Sequence variation in a minibinder against a DegV family protein

The target is a DegV family protein from Alicyclobacillaceae, with the sequence: MSKIALVTDSAAYLPLDILEQYNITVVPLMVNFGNDSYREGFDITSDDFYVRLASEKALPTTSQPVVGELVTNFERLLKTHDSVIAVLLSSGLSGTVNSAETAARMVGGDISVIDSKITAWGQAYMVLEAAKLREEGLSKDEIVSRLLQLRDQIGAYFVVDSLEHLHRGGRVSGVSAMLGSLLQVKPVLRVNDGKLEMFEKVRTRKKALARVIELMHEKVGTDGKLHASVVYSDVKADGEAFLAQMQDAFPEAQLELTQLGPVIGTHVGPGLLAVIYAIR

The starting binder has the sequence: SRLKVLVEISRENIKYLMRKYSGDREISRELRELLRKAEAILRSGKYPVSDFIELLRELAQVFKKIYERYREVMQENFLEYQHITQRVKRANS

Co-folded model of the target and the binder:
Amino acid sequence: MSKIALVTDSAAYLPLDILEQYNITVVPLMVNFGNDSYREGFDITSDDFYVRLASEKALPTTSQPVVGELVTNFERLLKTHDSVIAVLLSSGLSGTVNSAETAARMVGGDISVIDSKITAWGQAYMVLEAAKLREEGLSKDEIVSRLLQLRDQIGAYFVVDSLEHLHRGGRVSGVSAMLGSLLQVKPVLRVNDGKLEMFEKVRTRKKALARVIELMHEKVGTDGKLHASVVYSDVKADGEAFLAQMQDAFPEAQLELTQLGPVIGTHVGPGLLAVIYAIR
Amino acid sequence: SRLKVLVEISRENIKYLMRKYSGDREISRELRELLRKAEAILRSGKYPVSDFIELLRELAQVFKKIYERYREVMQENFLEYQHITQRVKRANS
Repeated sequence: MSKIALVTDSAAYLPLDILEQYNITVVPLMVNFGNDSYREGFDITSDDFYVRLASEKALPTTSQPVVGELVTNFERLLKTHDSVIAVLLSSGLSGTVNSAETAARMVGGDISVIDSKITAWGQAYMVLEAAKLREEGLSKDEIVSRLLQLRDQIGAYFVVDSLEHLHRGGRVSGVSAMLGSLLQVKPVLRVNDGKLEMFEKVRTRKKALARVIELMHEKVGTDGKLHASVVYSDVKADGEAFLAQMQDAFPEAQLELTQLGPVIGTHVGPGLLAVIYAIR
Repeated sequence: SRLKVLVEISRENIKYLMRKYSGDREISRELRELLRKAEAILRSGKYPVSDFIELLRELAQVFKKIYERYREVMQENFLEYQHITQRVKRANS
């Protein structure tokens, strides 16, 4: 059996027990507070980040992983593995995929860079699938093929408190002329082809969350098997409440609750609720 | 308090790194200074956000030096920071 290394970036927000169980390597994206740069999950945690976000005057920025760090990790892993699969934050949200493709060309060897076209739980879900298929003994090419099929079954709806953070960061399409109207709506966003886009304007958070549940019913239909996470940025209690709504609406679904870390939190801002899902 | 737990996590990360990098005189010296700062914050019983943010900024500079010198152990340190976080949070729950 060929030995396959698994790599993801920090925006998957994988829990510790999963990283250890499946021997997953994490490469950090960066969070910048002024001139200070922090590696997500290494130098700054979610808990630290949201304290700083509430306290500091200037809003942070983010950057993709340094190409040199990707090179170092790929070189190290290829010394002890036959191949590498890297499942990375959407190319529609970050330069991470492009940086990893550059690093893979520099290193050579058998490195497959997978654009997850998603983030957070959805990216993590693809990493976990790769880990399970590796344990089942699938080849690297078979795993890559299966991940691309799984990617087509993954989606997300986001309910942001404000579009300001996404607009400032350039991570949402179709909103440049609408900034003045942000105070009047709680938009429902979706991920389409790896990019966040405005999907629907809704006036209240309560109605936006109800609308997300309606959209999820349409996606699941009568035959779909729903795996999902409710995702929150900084207010866990809001996440718990929405999880309860989702459990009531989808009693057979496999549901989790997860928190966004610093990089995605920078762009969606405080008060985010989302559903990231896979329908199999 | 939440800030108390976060300062305690920083203190334990510093202690871990001091043990691991005891042979590096520059890093050990910087970590000893940061340990004194973390312990002073804890002794005060007051947790000003500005003191916490300064501690983290200085600690991040040391993390960067460690990464630059000891790249091969970065994943080990990352996992240990998460173990430390879990242990401190359990002790305070």

All structures and binding outcomes described here are computational predictions rather than measurements.

The first trial evaluates R2M, in helix 1 of the binder, which is predicted to hurt binding severely. R2 only grazes the target's D47, yet with methionine the binder cannot be placed reliably. Losing a positive charge near an aspartate may matter, though so slight a contact hardly explains so large an effect. The starting design remains the current lead.

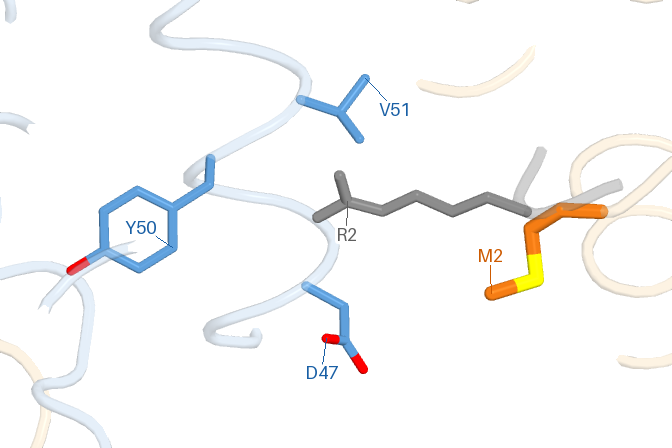
R2M overlaid on the earlier design's pose, with the old side chain in gray, the new one in orange and target residues D47, Y50 and V51 in blue. Only one of the repeated predictions is pictured each time, with dashes for its possible hydrogen bonds; the discussion ignores those that don't recur across predictions.

Relative to the current lead, F78L in helix 4 is predicted to bind far worse. F78 lies against the target's L19, V26, G41 and F42, whereas leucine reaches only L16 and F42. The binder's Q75 also loses its contact with target T25 and its hydrogen bond to the V26 backbone, and binder L79 parts from target L19. New contacts from binder K64 to target S37 and D43 do not compensate. The broad aromatic ring appears to seat this whole stretch of helix.

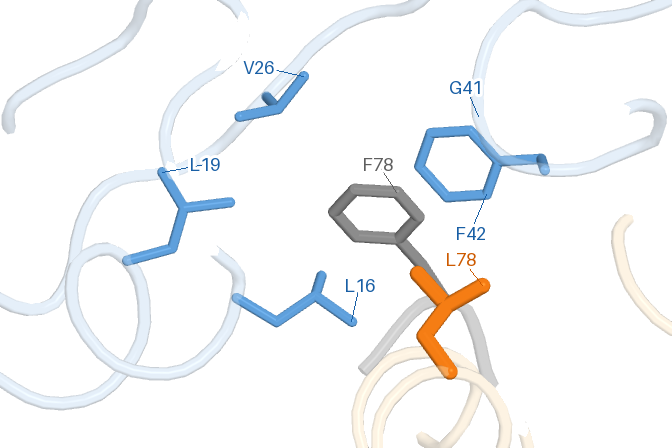
F78L with target residues L16, L19, V26, G41 and F42.

The predicted effect of I53N, in helix 3, is strongly detrimental. I53 rests against the target's R52 and E56, and the asparagine variant has no dependable bound arrangement. Although both target residues are charged, their side chains have nonpolar stems, which plausibly suit isoleucine better than a small polar amide.

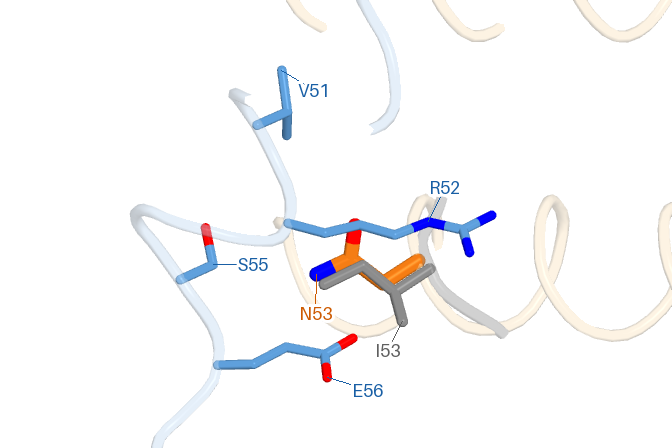
I53N overlaid on the earlier pose, with target residues V51, R52, S55 and E56.

Should F78R be adopted, the target is expected to be held much more weakly. The ring's fit against target L19, V26, G41 and F42 gives way to an uncertain placement of the whole binder. Arginine would bring a charge into a largely nonpolar patch, where shedding its surrounding water is probably costly.

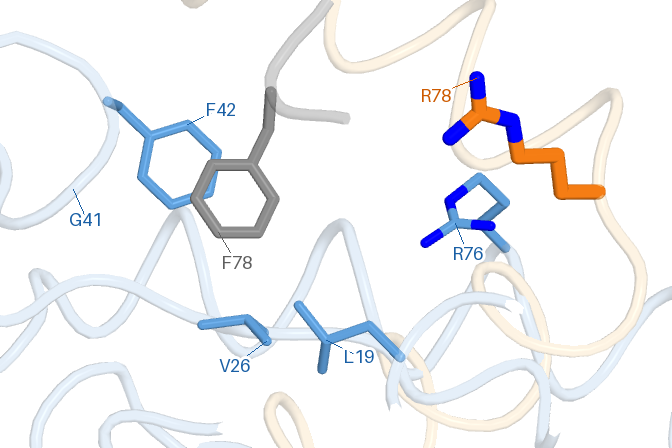
F78R overlaid on the earlier pose, with target residues L19, V26, G41, F42 and R76.

Binding is next evaluated for F78T, which is predicted to weaken it greatly. No well-defined complex emerges, so threonine's contacts cannot be assigned. Being short and partly polar, it probably leaves bare much of the surface that phenylalanine covers around the target's V26 and F42.

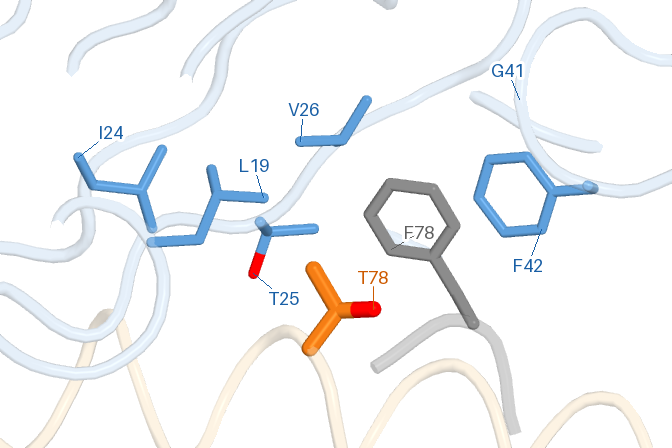
F78T overlaid on the earlier pose, with target residues including L19, V26, G41 and F42.

Compared with the current lead, M74F in helix 4 is expected to bind far worse. M74 leans on the target's F42, but with phenylalanine the binding mode becomes unclear. An aromatic neighbor on the target does not guarantee room for another ring, and a rigid side chain may fail to fit where flexible methionine can.

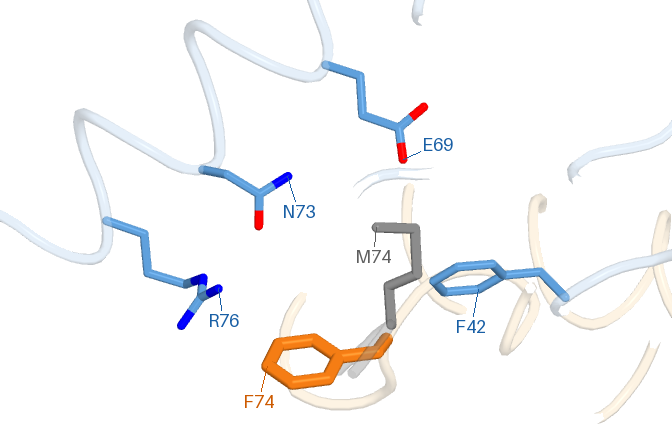
M74F overlaid on the earlier pose, with target residues F42, E69, N73 and R76.

The computed effect of F78I on binding is highly unfavorable. The variant finds no convincing position on the target. Isoleucine is hydrophobic, so this result, together with F78L, suggests that nonpolar character alone is insufficient: the patch formed by target L19, V26, G41 and F42 seems to need the size and flat shape of the ring.

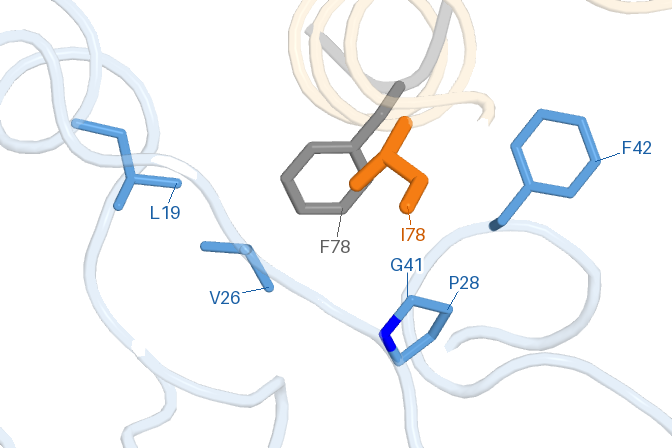
F78I with target residues L19, V26, P28, G41 and F42.

With L79K in helix 4, the binder is predicted to hold the target far more weakly. L79 nestles against L16, L19 and E20 on a target helix, while the lysine variant cannot be positioned with confidence. Lysine could in principle pair with E20, but hydrophobic packing against the target's leucines is probably worth more.

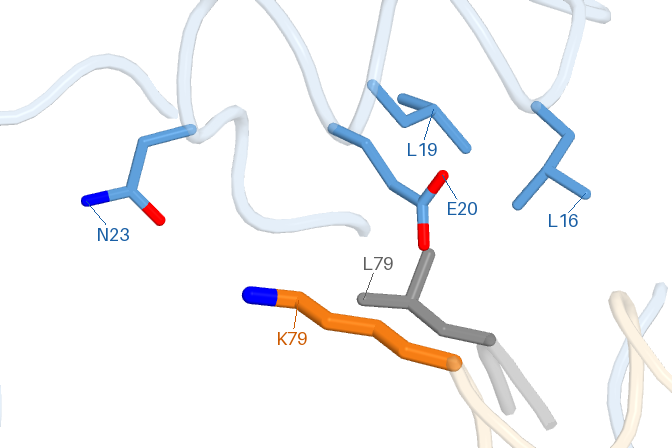
L79K overlaid on the earlier pose, with target residues L16, L19, E20 and N23.

The next trial evaluates R71Y, in helix 4, which is predicted neither to help nor to hurt binding. R71 merely brushes the target's T72. Tyrosine lies against target E69 and T72 and forms a hydrogen bond with N73, while binder K64 gains one to the backbone of target S37. The added contacts bring no evident advantage, and the mutation is not kept.

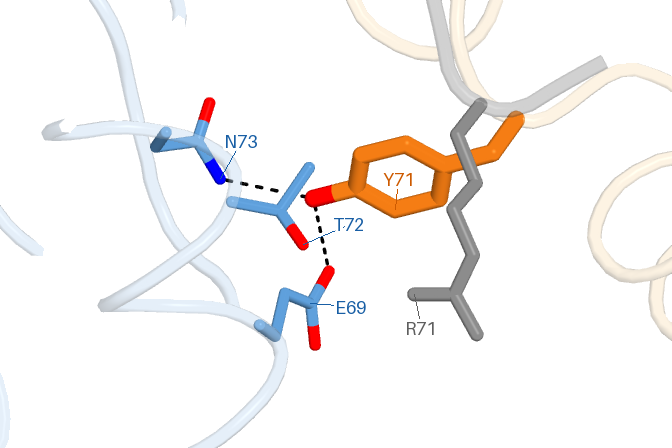
R71Y with target residues E69, T72 and N73.

Relative to the current lead, R71P is predicted to bind better. Proline gives up arginine's faint contact with target T72 and makes no lasting contact of its own, and binder L56 loses its packing against target R52. The contacts therefore do not explain the gain. Proline restricts the backbone and may help set the beginning of helix 4, though this is conjecture. The R71P variant becomes the current lead.

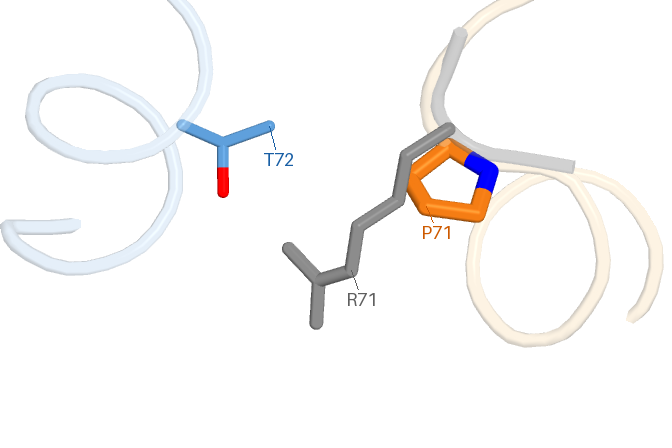
R71P with target residue T72.

The effect of R2A on predicted binding is strongly detrimental. In the current lead, R2 lightly touches the target's D47, Y50 and V51. Alanine keeps no steady contact, and binder M74 loses its contact with target E69. Since a long and a short neutral replacement both fare badly, arginine's charge may contribute more than its light contacts suggest. R2 is retained.

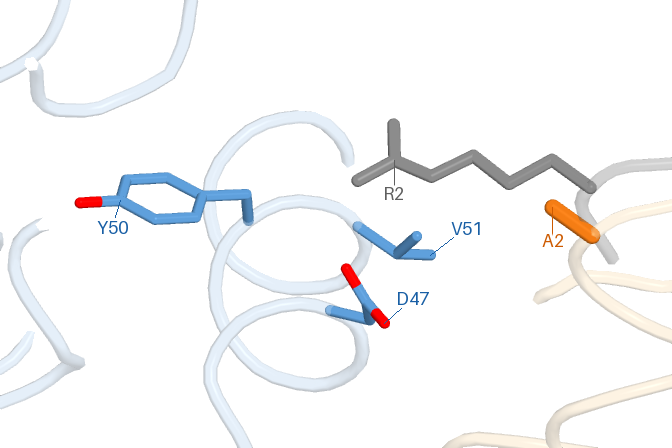
R2A with target residues D47, Y50 and V51.

Should F63K be adopted in helix 3, the target is expected to be held more tightly. F63 sits against the target's D43, and lysine preserves that contact while adding a hydrogen bond to the backbone of target F42. Elsewhere, binder L6 takes over from L3 against target V51, binder L56 gains target Y38 and I44, and binder R57 loses its salt bridge to target D36. A positively charged hydrogen bond donor plausibly suits this acidic loop better than a phenyl ring, although the surrounding shifts may also contribute. F63K joins R71P in the current lead.

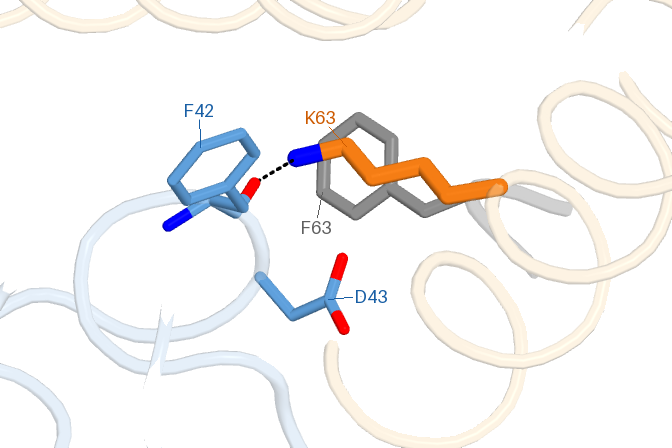
F63K with target residues F42 and D43.

Binding is then evaluated for M74N, which is predicted to leave it about unchanged. Methionine contacts the target's F42 and E69, whereas asparagine stays against F42 and forms hydrogen bonds with target R39 and E69. Binder Y67 shifts from target R39 to E69, and binder V49 meets target S55. Polar bonds may offset the smaller nonpolar surface, which suggests that the earlier difficulty with phenylalanine is one of bulk or shape. The current lead keeps M74.

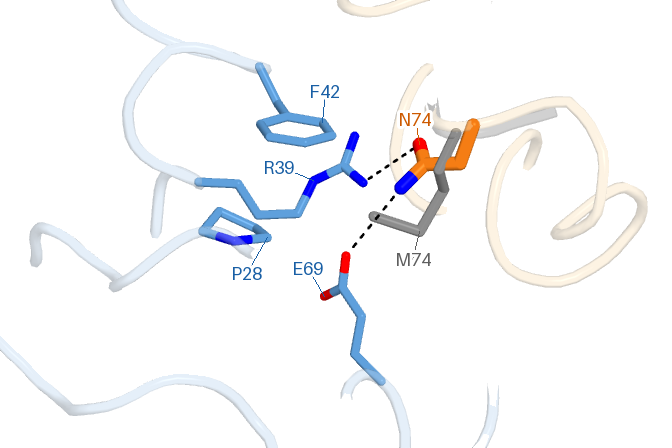
M74N with target residues P28, R39, F42 and E69.

Compared with the current lead, Q82M in helix 4 is expected to bind about equally well. Q82 touches the target's L16 and donates a hydrogen bond to its G41 backbone. Methionine gives up that bond but lies against both target L16 and L19. The exchange of a polar interaction for hydrophobic contact appears roughly even, and Q82 stays.

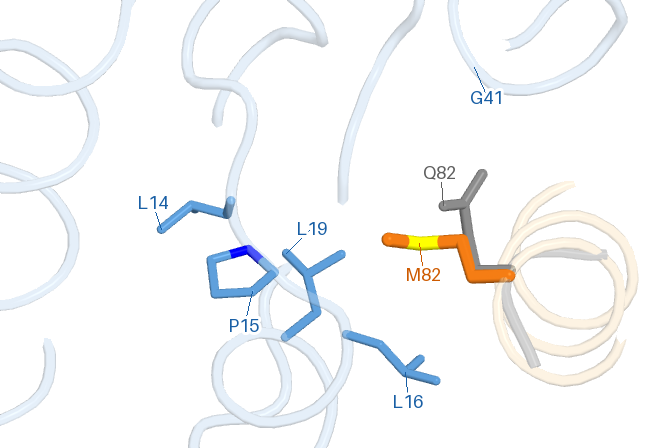
Q82M with target residues L14, P15, L16, L19 and G41.

The predicted effect of K89I, in helix 4, is neutral. K89 forms a salt bridge with the target's D47, which isoleucine scarcely reaches. Salt bridges exposed to water often contribute little net stability, and that may be the case here. The mutation is not carried forward.

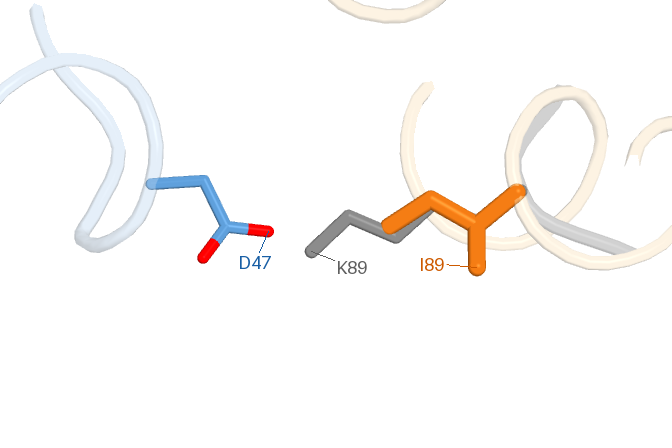
K89I with target residue D47.

The best design overall carries R71P and F63K. It is predicted to bind far better than the starting design, with a confidently modeled interface, and has the sequence: SRLKVLVEISRENIKYLMRKYSGDREISRELRELLRKAEAILRSGKYPVSDFIELLRELAQVKKKIYERYPEVMQENFLEYQHITQRVKRANS

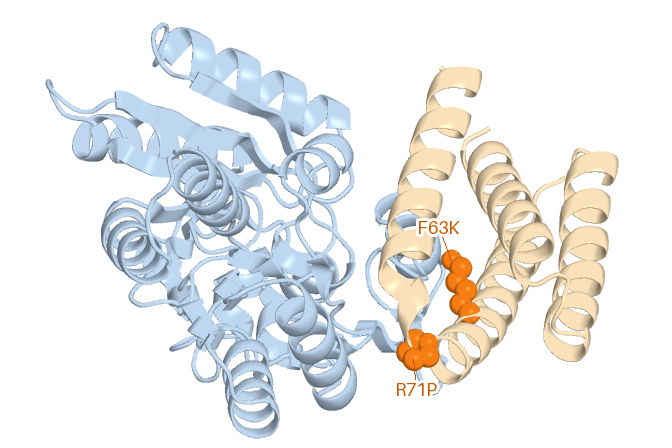
The final complex, with the target in pale blue, the binder in pale orange and the side chains introduced by F63K and R71P as orange spheres.

For this target, the predictions favor a binder whose helix 4 covers the nonpolar surface around target L16, L19, V26 and F42, with phenylalanine at binder position 78 and leucine at 79. Hydrogen bonds from binder Q75, Y81 and H83 flank this core, although these positions are not varied. In helix 3, the preferred residues are a hydrophobic isoleucine at 53, against target R52, and a lysine at 63, beside target D43 and bonded to the F42 backbone. The predictions also favor arginine at binder position 2, which forms a salt bridge with target D47 in the final model, and proline at 71, perhaps for its effect on the backbone.

The changes to avoid, by the same predictions, are aliphatic, polar or charged replacements for the binder's F78, lysine at 79, asparagine at 53, a phenyl ring at 74 and neutral replacements for R2. Asparagine at 74, methionine at 82, isoleucine at 89 and tyrosine in place of R71 are tolerated without predicted benefit, so a contact gained or lost is not by itself a reliable guide to a better design.